# Reshaping a nanobody against ribosomal protein bS20

The target was small ribosomal subunit protein bS20 from the Cyanobacteriota/Melainabacteria group.

Target sequence: MANIKSAKKRIEVAERNRKRNVFFKSSVRTAIRRVNEALVAYDENKDADAVKAALSKVFSLIDRCVLKGIYHKNTAARYKSRANQRVKLRLTAS

Starting nanobody, numbered sequentially along the chain: DVQLVESGGGLVQPGGSLRLSCAASGFYIFLYAMGWFRQAPGKEREFIGAISAFDGKTYYAISERGRFTISRDNSKNTLYLQMNSLRPEDTAVYYCAAVEFLDSRLPSAEDYDYWGQGTLVTVSS

Computed backbone of the complex, before any changes:
């Protein structure tokens, strides 16, 4: 009886975590796609503000994920630092 | 129009080495988590490893045996899989995959939205 109840609890927790991860993954995917689109457009329009705004949205979502315990704060800090570096290099190279 | 094109597959003898390439177009790979999978005939698709967006941190399934290494060259927009000490059991179609996500801890094929067509690796004497 205890094993059956514990197994049902694990299934419910795993399903709840999966649904939450799908939701946040979708939001993150959309924001990253917007950064890619802005960088591609930057080749012609040189609109650095659009790139920075798109990147700021990604950082906002990362911060929410840290607050909800989805990302560790050190992982998030590394991501944001590397993202800033690589985007800055792309913008200054052109 | 996101495209991934694998290359570098072929016939190799046991103990040999191959480097697979995955050329990406339509997106900048430094923005994406990218992974390598393989599928032998009649088997499930097997996760090999992945590399994270931006910082390039790698995550491997069982490759701590030290035979496979994932890398990328952002200037060529290309992902690589270096395979050493190949065995007949490594015979499979190898796929690269990508997704707009930050972390490389993505061992499920369902986590990836973009896939290449695959490149066949045959390890046989």
């Amino acid at each position: 009886m205890a094993n059956i109840k514990s197994a049902k609890k694990r299934i419910e927790v795993a399903e709840r975590n999966r649904k939450r991860n799908v939701f946040f993954k979708s939001s993150v995917r959309t924001a990253i796609r917007r950064v890619n689109e802005a960088l591609v457009a930057y080749d012609e329009n040189k609109d650095a503000d659009a790139v920075k705004a798109a990147l700021s949205k990604v950082f906002s979502l990362i911060d929410r994920c840290v607050l909800k315990g989805i990302y560790h704060k050190n992982t998030a800090a590394r991501y944001k630092s590397r993202a800033n570096q690589r985007v800055k290099l792309r913008l200054t190279a052109s | 129009d996101v495209q991934l094109v694998e290359s570098g597959g072929g016939l190799v003898q046991p103990g040999g080495s191959l480097r697979l390439s995955c050329a990406a177009s339509g997106f900048y790979i430094f923005l994406y988590a990218m992974g390598w999978f393989r599928q032998a005939p009649g088997k499930e698709r097997e996760f090999i490893g992945a590399i994270s967006a931006f910082d390039g941190k790698t995550y491997y399934a069982i490759s701590e045996r030290g035979r496979f290494t994932i890398s990328r060259d952002n200037s060529k927009n290309t992902l690589y899989l270096q395979m050493n000490s190949l065995r007949p059991e490594d015979t499979a179609v190898y796929y690269c995959a990508a997704v707009e996500f930050l972390d490389s801890r993505l061992p499920s094929a369902e986590d990836y939205d973009y896939w290449g067509q695959g490149t066949l690796v045959t390890v046989s004497s």

All structures and binding effects described here were computed, not measured.

## 1. Variant E100M

The call for E100M was sharply lower predicted binding than for the starting design, the first template. In the binder's CDR3, E100 had rested against target R29 and I32 and formed a salt bridge with R33. Methionine removed that charge, a plausible cost, but the variant could not be placed reliably, leaving its contacts unknown.

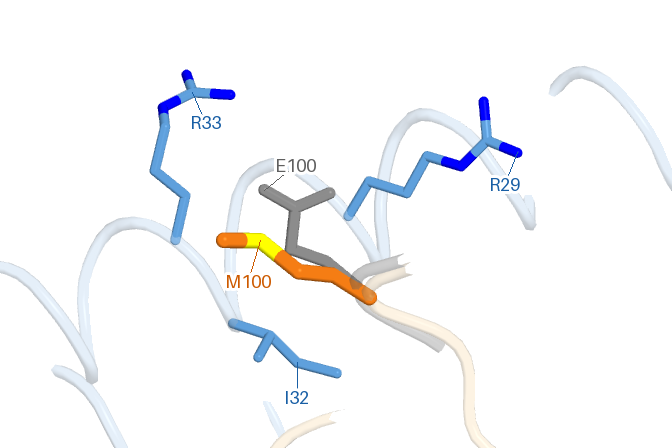
E100M beside target R29, I32 and R33, with the old side chain gray, the new one orange and target residues blue. Dashes in these pictures mark polar contacts in a single prediction; some don't hold up in repeat predictions, and the text doesn't count them.

## 2. Variant F54V

F54V on the binder left predicted binding about level with the template. In CDR2, F54 had touched target A83 and made a backbone hydrogen bond to R86, whereas valine leaned on target Y79. Binder F101 gained contact with target R29, while binder D111 lost its salt bridge to target K25. These changes may have offset one another, and the template was kept.

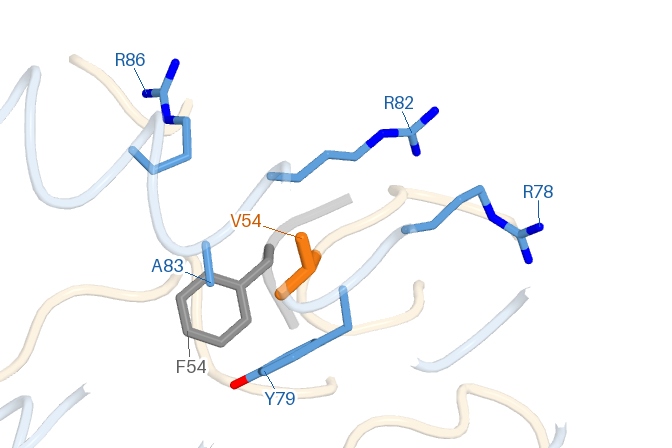
F54V with target R78, Y79, R82, A83 and R86.

## 3. Variant Y32K

The verdict on Y32K was reduced predicted binding. This CDR1 tyrosine had only grazed target N36, and the lysine variant had no dependable pose. So faint a contact did not explain the loss, although extra positive charge might have been unwelcome near this arginine-rich surface.

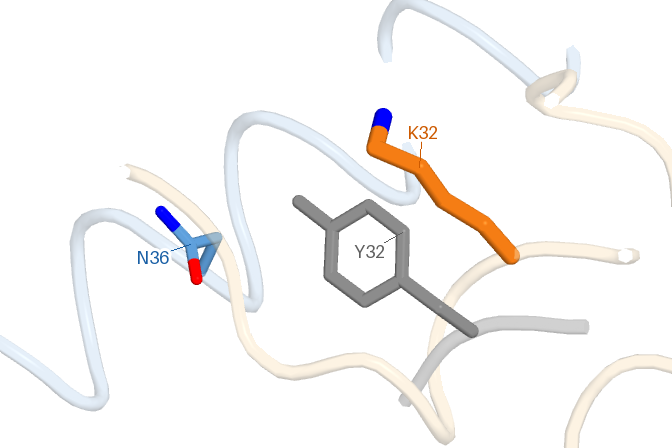
Y32K near target N36.

## 4. Variant L31Q

The L31Q form of the binder was predicted to grip the target far less tightly. L31, in CDR1, had nestled against V35 and N36 on a target helix. With glutamine, no reliable binding arrangement emerged, perhaps because a polar amide was a poor partner for the target's nonpolar valine.

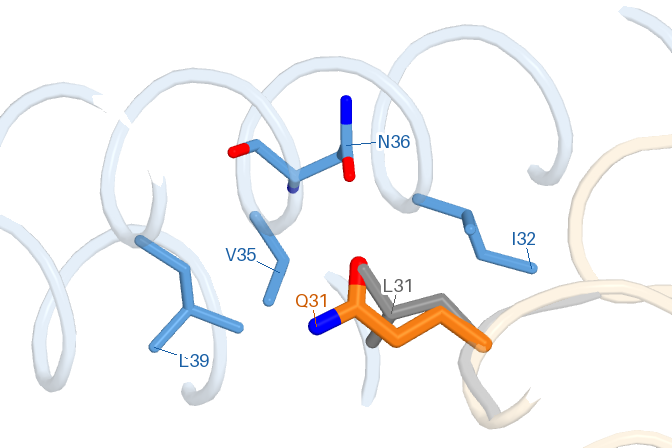
L31Q laid onto the template's pose, with target I32, V35, N36 and L39.

## 5. Variant V99W/E100D/L102F

Adding V99W/E100D/L102F to the binder was expected to weaken binding. In CDR3, V99 had touched target R29, E100 had paired with target R33, and L102 had sat among target V28, I32, I62 and Y79. The variant's placement was uncertain. Larger rings may have crowded the loop, but their effects could not be separated from that of the shorter acid.

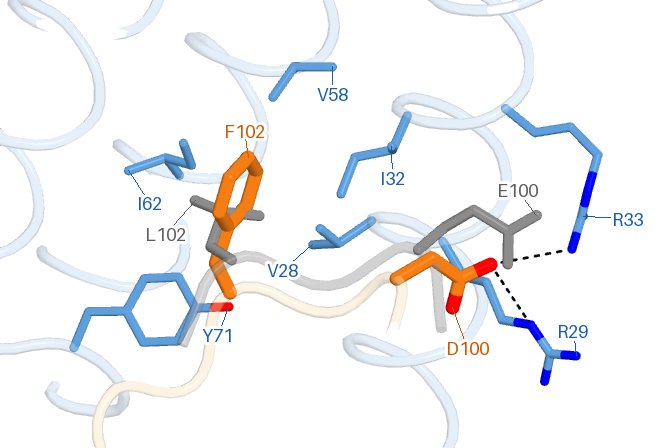
L102F and E100D with target V28, R29, I32, R33, V58, I62 and Y71.

## 6. Variant Y28F/F30D/Y32V

For Y28F/F30D/Y32V, the computed call was that binding went down. In CDR1, Y28 had lain against target L39 and V40 and hydrogen-bonded to D43, while F30 had rested on target R86 and Y32 had brushed target N36. The replacements removed the hydroxyl at 28 and the rings at 30 and 32. No trustworthy pose remained, and no single replacement could be blamed.

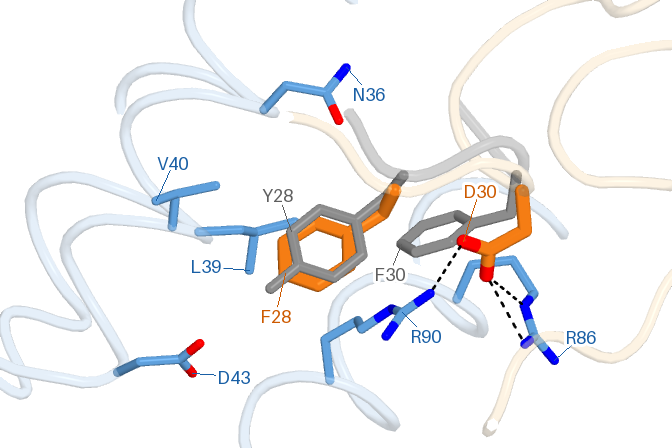
Y28F and F30D with target N36, L39, V40, D43, R86 and R90.

## 7. Variant Y28R/F30M/S104R

Y28R/F30M/S104R on the binder sent predicted binding far below the template's. CDR1 lost the rings that had met target L39, V40 and R86, while S104 in CDR3 had had no stable contact to lose. The variant found no convincing pose. Lost aromatic packing and added positive charge were both possible causes.

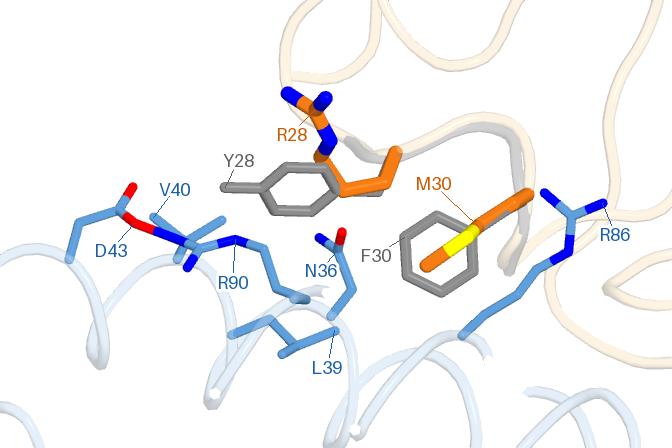
Y28R and F30M laid onto the template's pose, with target N36, L39, V40, D43, R86 and R90.

## 8. Variant E100D

The computed verdict on E100D alone was reduced binding. Aspartate kept glutamate's contacts with target R29, I32 and R33 and added a salt bridge to R29, but binder D111 lost its pairing with target K25. The shorter side chain may have drawn CDR3 into a less favorable position. Preserving the charge was not enough.

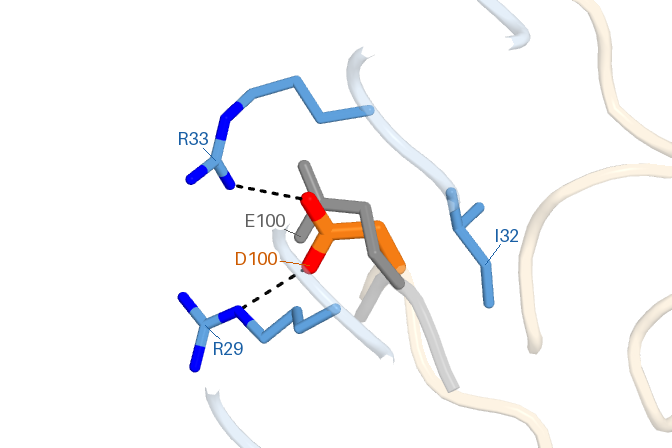
E100D with target R29, I32 and R33.

## 9. Variant F54D

The F54D form was predicted to hold the target more tightly and became the template. Phenylalanine's contacts with target A83 and R86 gave way to a light touch on R82, and the pose shifted. Binder F30 reached target L39, while binder A53 and the backbone of L31 engaged target Y79. Binder F101 left target K25, and binder L102 left target I62 and Y79.

Since valine had made little difference here, removing the ring seemed an incomplete explanation. The acid may have suited the basic surroundings and encouraged the new pose.

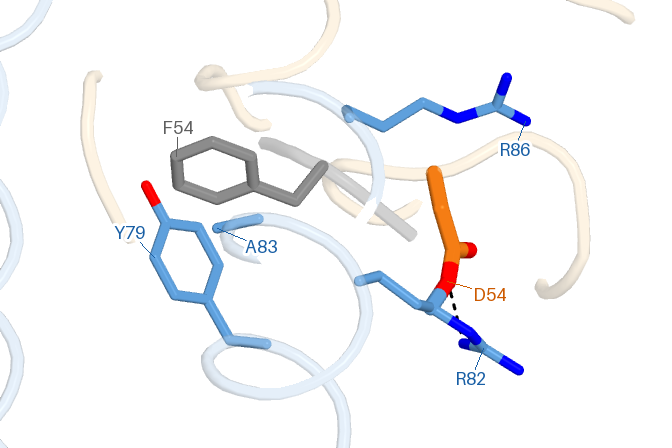
F54D with target Y79, R82, A83 and R86.

## 10. Variant D103E

Adding D103E was expected to make binding about the same, and it was not carried forward. In the new template, CDR3 residue D103 had lain against target Y71, H72 and T75, hydrogen-bonding to H72 and T75. The longer glutamate only skimmed target K25, I70, Y71 and T75. Binder L102 gained contact with target I62, Y71 and Y79, possibly compensating.

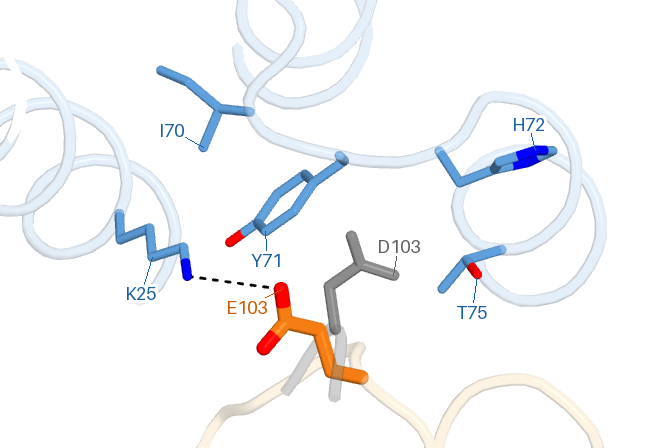
D103E with target K25, I70, Y71, H72 and T75.

## 11. Variant F30D

The call for F30D was a steep fall in predicted binding. The CDR1 phenylalanine had spanned target L39, R86 and V87. Aspartate kept R86 and formed a salt bridge with target R90, but lost the nonpolar partners, and binder Y28 lost its hydrogen bond to R90. The new charge pair apparently could not repay the loss of the ring's broad packing.

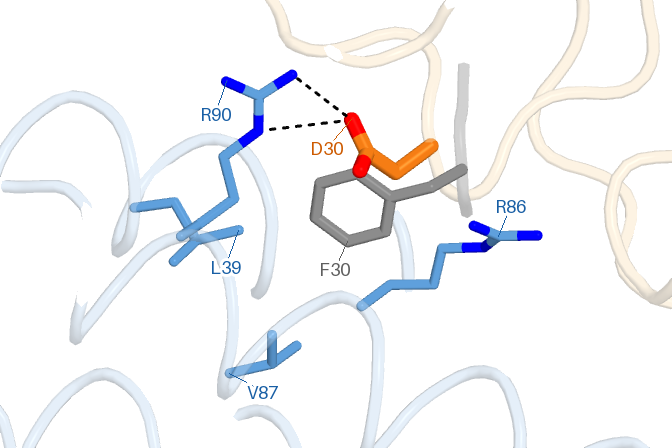
F30D with target L39, R86, V87 and R90.

## 12. Variant Y32D/E100R/F101E

With Y32D/E100R/F101E on the binder, modelled binding dropped far below the template's. Binder Y32 had grazed target R33, E100 had formed a salt bridge with it, and F101 had covered target I32, Y71 and Y79. No reliable pose emerged. Arginine facing arginine, or an acid facing a hydrophobic patch, could have hurt, but neither was tested alone.

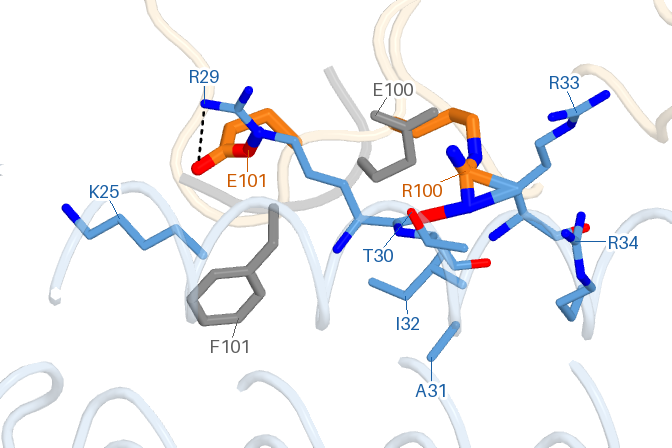
E100R and F101E with target K25, R29, T30, A31, I32, R33 and R34.

## 13. Variant E100N

The verdict on E100N was weaker predicted binding. Asparagine stayed against target R29 and I32 and hydrogen-bonded to the backbone of R29, but the neutral amide could not keep the salt bridge to R33. Binder V99 also slipped off target R29. Those losses may have outweighed the new hydrogen bond.

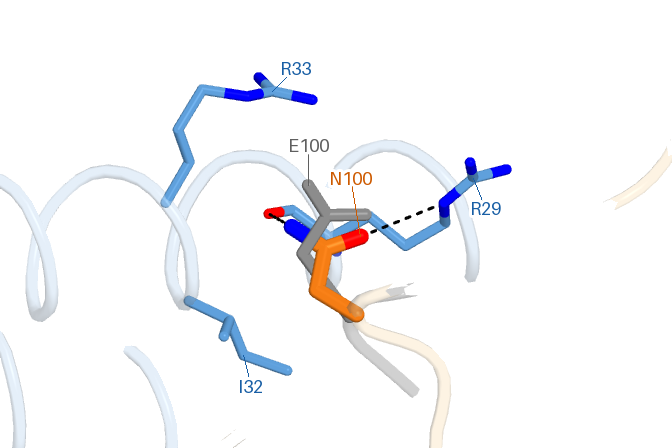
E100N with target R29, I32 and R33.

## 14. Variant L31I

The L31I form was modelled as gripping the target much less tightly. Isoleucine kept leucine's contacts with target V35 and N36 and added I32, but the backbone hydrogen bond to target Y79 disappeared. Binder D103 also lost its hydrogen bonding to target H72. Branching closer to the backbone may have disturbed CDR1. Together with L31Q, this suggested that leucine's shape mattered as well as its hydrophobicity.

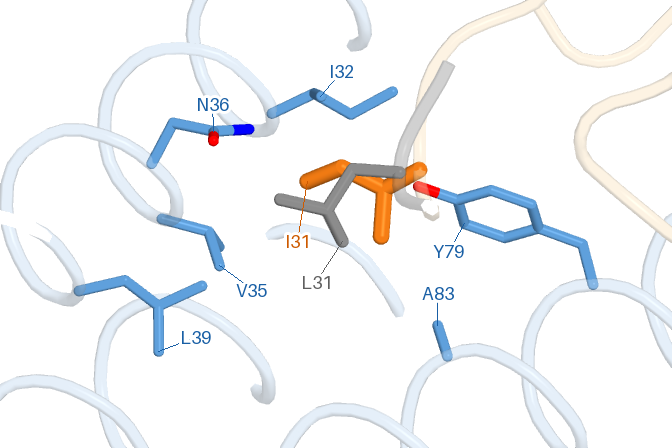
L31I with target I32, V35, N36, L39, Y79 and A83.

## 15. Variant F30L

Adding F30L was expected to make binding weaker. Leucine stayed on target R86 and made a backbone hydrogen bond to it, but did not reach target L39 or V87 as phenylalanine had. The penalty was milder than with aspartate, suggesting that nonpolar character helped but the ring's reach was also needed.

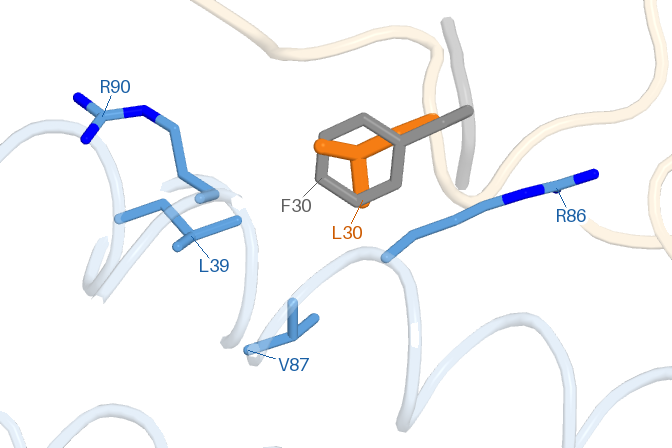
F30L with target L39, R86, V87 and R90.

## 16. Variant Y114D

For Y114D, the computed call was a large drop in binding. Y114, at the end of CDR3, had hydrogen-bonded to target R33. Although aspartate can pair with arginine, this variant could not be positioned with confidence. The short acid may have fallen out of reach, or the tyrosine ring may have supported the loop.

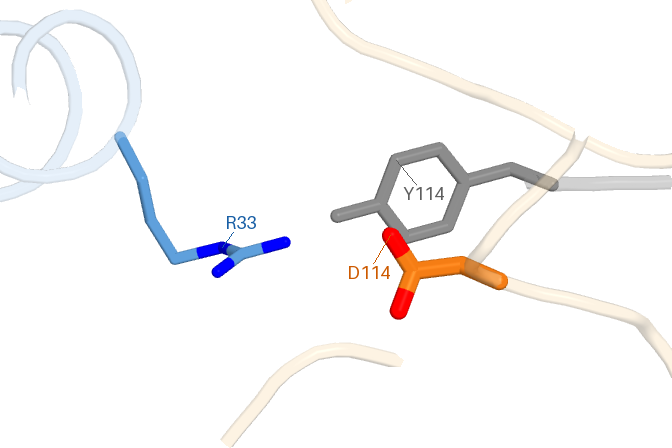
Y114D near target R33.

## 17. Variant G26Y

G26Y on the binder left predicted binding essentially flat, so the template stayed. Glycine and tyrosine at this CDR1 position both made a backbone hydrogen bond to target N36. The ring added no steady contact of its own, which probably explained the indifference despite some reshuffling of CDR3 contacts.

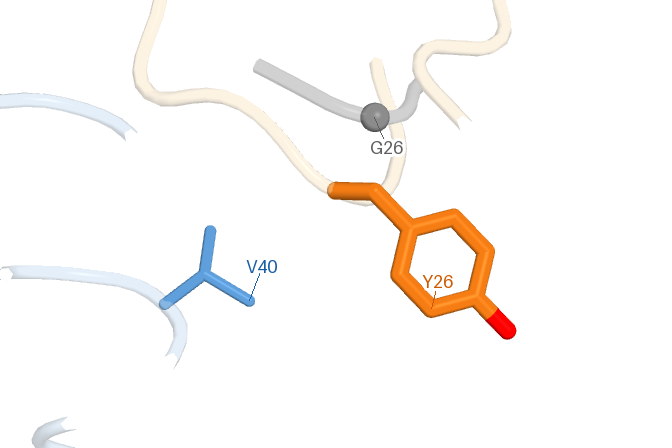
G26Y near target V40.

## 18. Variant F101S

The verdict on F101S was improved predicted binding, and it joined F54D in the template. Phenylalanine had covered target I32, Y71 and Y79, whereas serine only brushed I32. Binder L102 now reached target I62 and Y71, and framework residue N74 met target R86, although binder D103 lost its hold on target Y71 and H72. The smaller side chain may have let its neighbor settle into the hydrophobic patch.

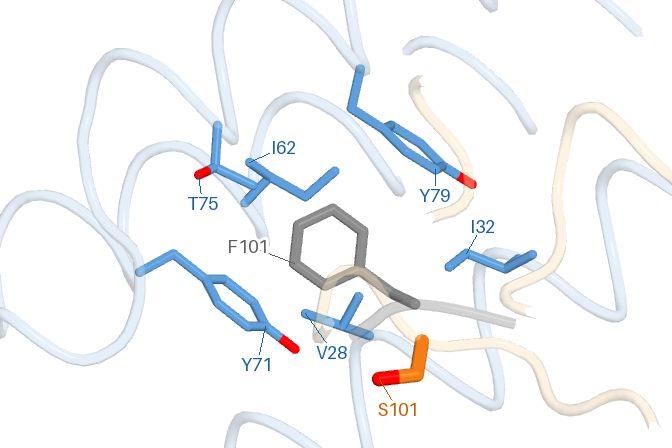
F101S with target V28, I32, I62, Y71, T75 and Y79.

## 19. Variant S52R/E100W/P107R

The S52R/E100W/P107R form was predicted to grip more tightly, and all three replacements were kept. W100 gave up glutamate's salt bridge to target R33 but spread across target V28, R29, I32, I62, Y71 and Y79, with a hydrogen bond to Y79 and a backbone hydrogen bond to R29. In CDR1, F27 and Y32 engaged target N36, while L31 left target V35 and N36.

Binder positions 52 in CDR2 and 107 in CDR3 made no lasting target contact before or after. Tryptophan's broad, rigid ring, which methionine had lacked, offered a plausible explanation, but no variant isolated it, so the gain belonged to the set.

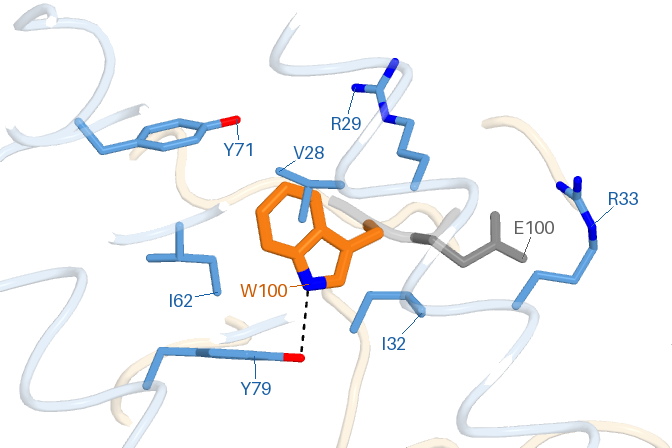
E100W with target V28, R29, I32, R33, I62, Y71 and Y79.

## The resulting design

The best design carried S52R/F54D/E100W/F101S/P107R. It was predicted to bind far better than the starting nanobody, with a confidently modelled interface.

Final sequence: DVQLVESGGGLVQPGGSLRLSCAASGFYIFLYAMGWFRQAPGKEREFIGAIRADDGKTYYAISERGRFTISRDNSKNTLYLQMNSLRPEDTAVYYCAAVWSLDSRLRSAEDYDYWGQGTLVTVSS

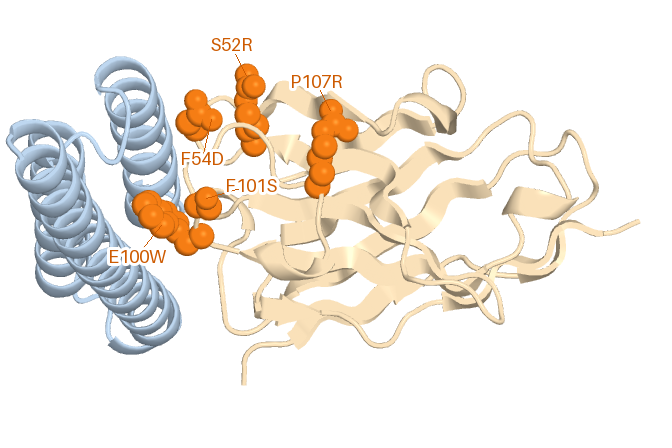
The whole final complex, with the target pale blue, the binder pale orange and side chains that differ from the start as orange spheres.

## What this target wants from a binder

In CDR1, the predictions favored phenylalanine at 30, against target R86 and V87, and leucine at 31, with its backbone bonded to target Y79. Even hydrophobic substitutes fared worse at both positions. Binder Y28 engaged target N36, L39 and R90 in the final model, although it was never replaced alone.

In CDR2, they favored a small acid at 54, which ultimately lay against target T75 and Y79 and formed a salt bridge with R78. In CDR3, they favored covering the hydrophobic patch formed by target V28, I32, I62, Y71 and Y79. The best arrangement had tryptophan at 100, introduced together with R52 and R107, followed by a small serine at 101 and leucine at 102.

The predictions argued against trading binder F30 or Y114 for aspartate merely because a target arginine lay nearby, and against methionine, aspartate or asparagine in place of binder E100. Variants with positive charges at the contacting binder positions 28, 32 or 100 also fared poorly, though only Y32K was tested alone. The added arginines that survived made no steady contact with the target.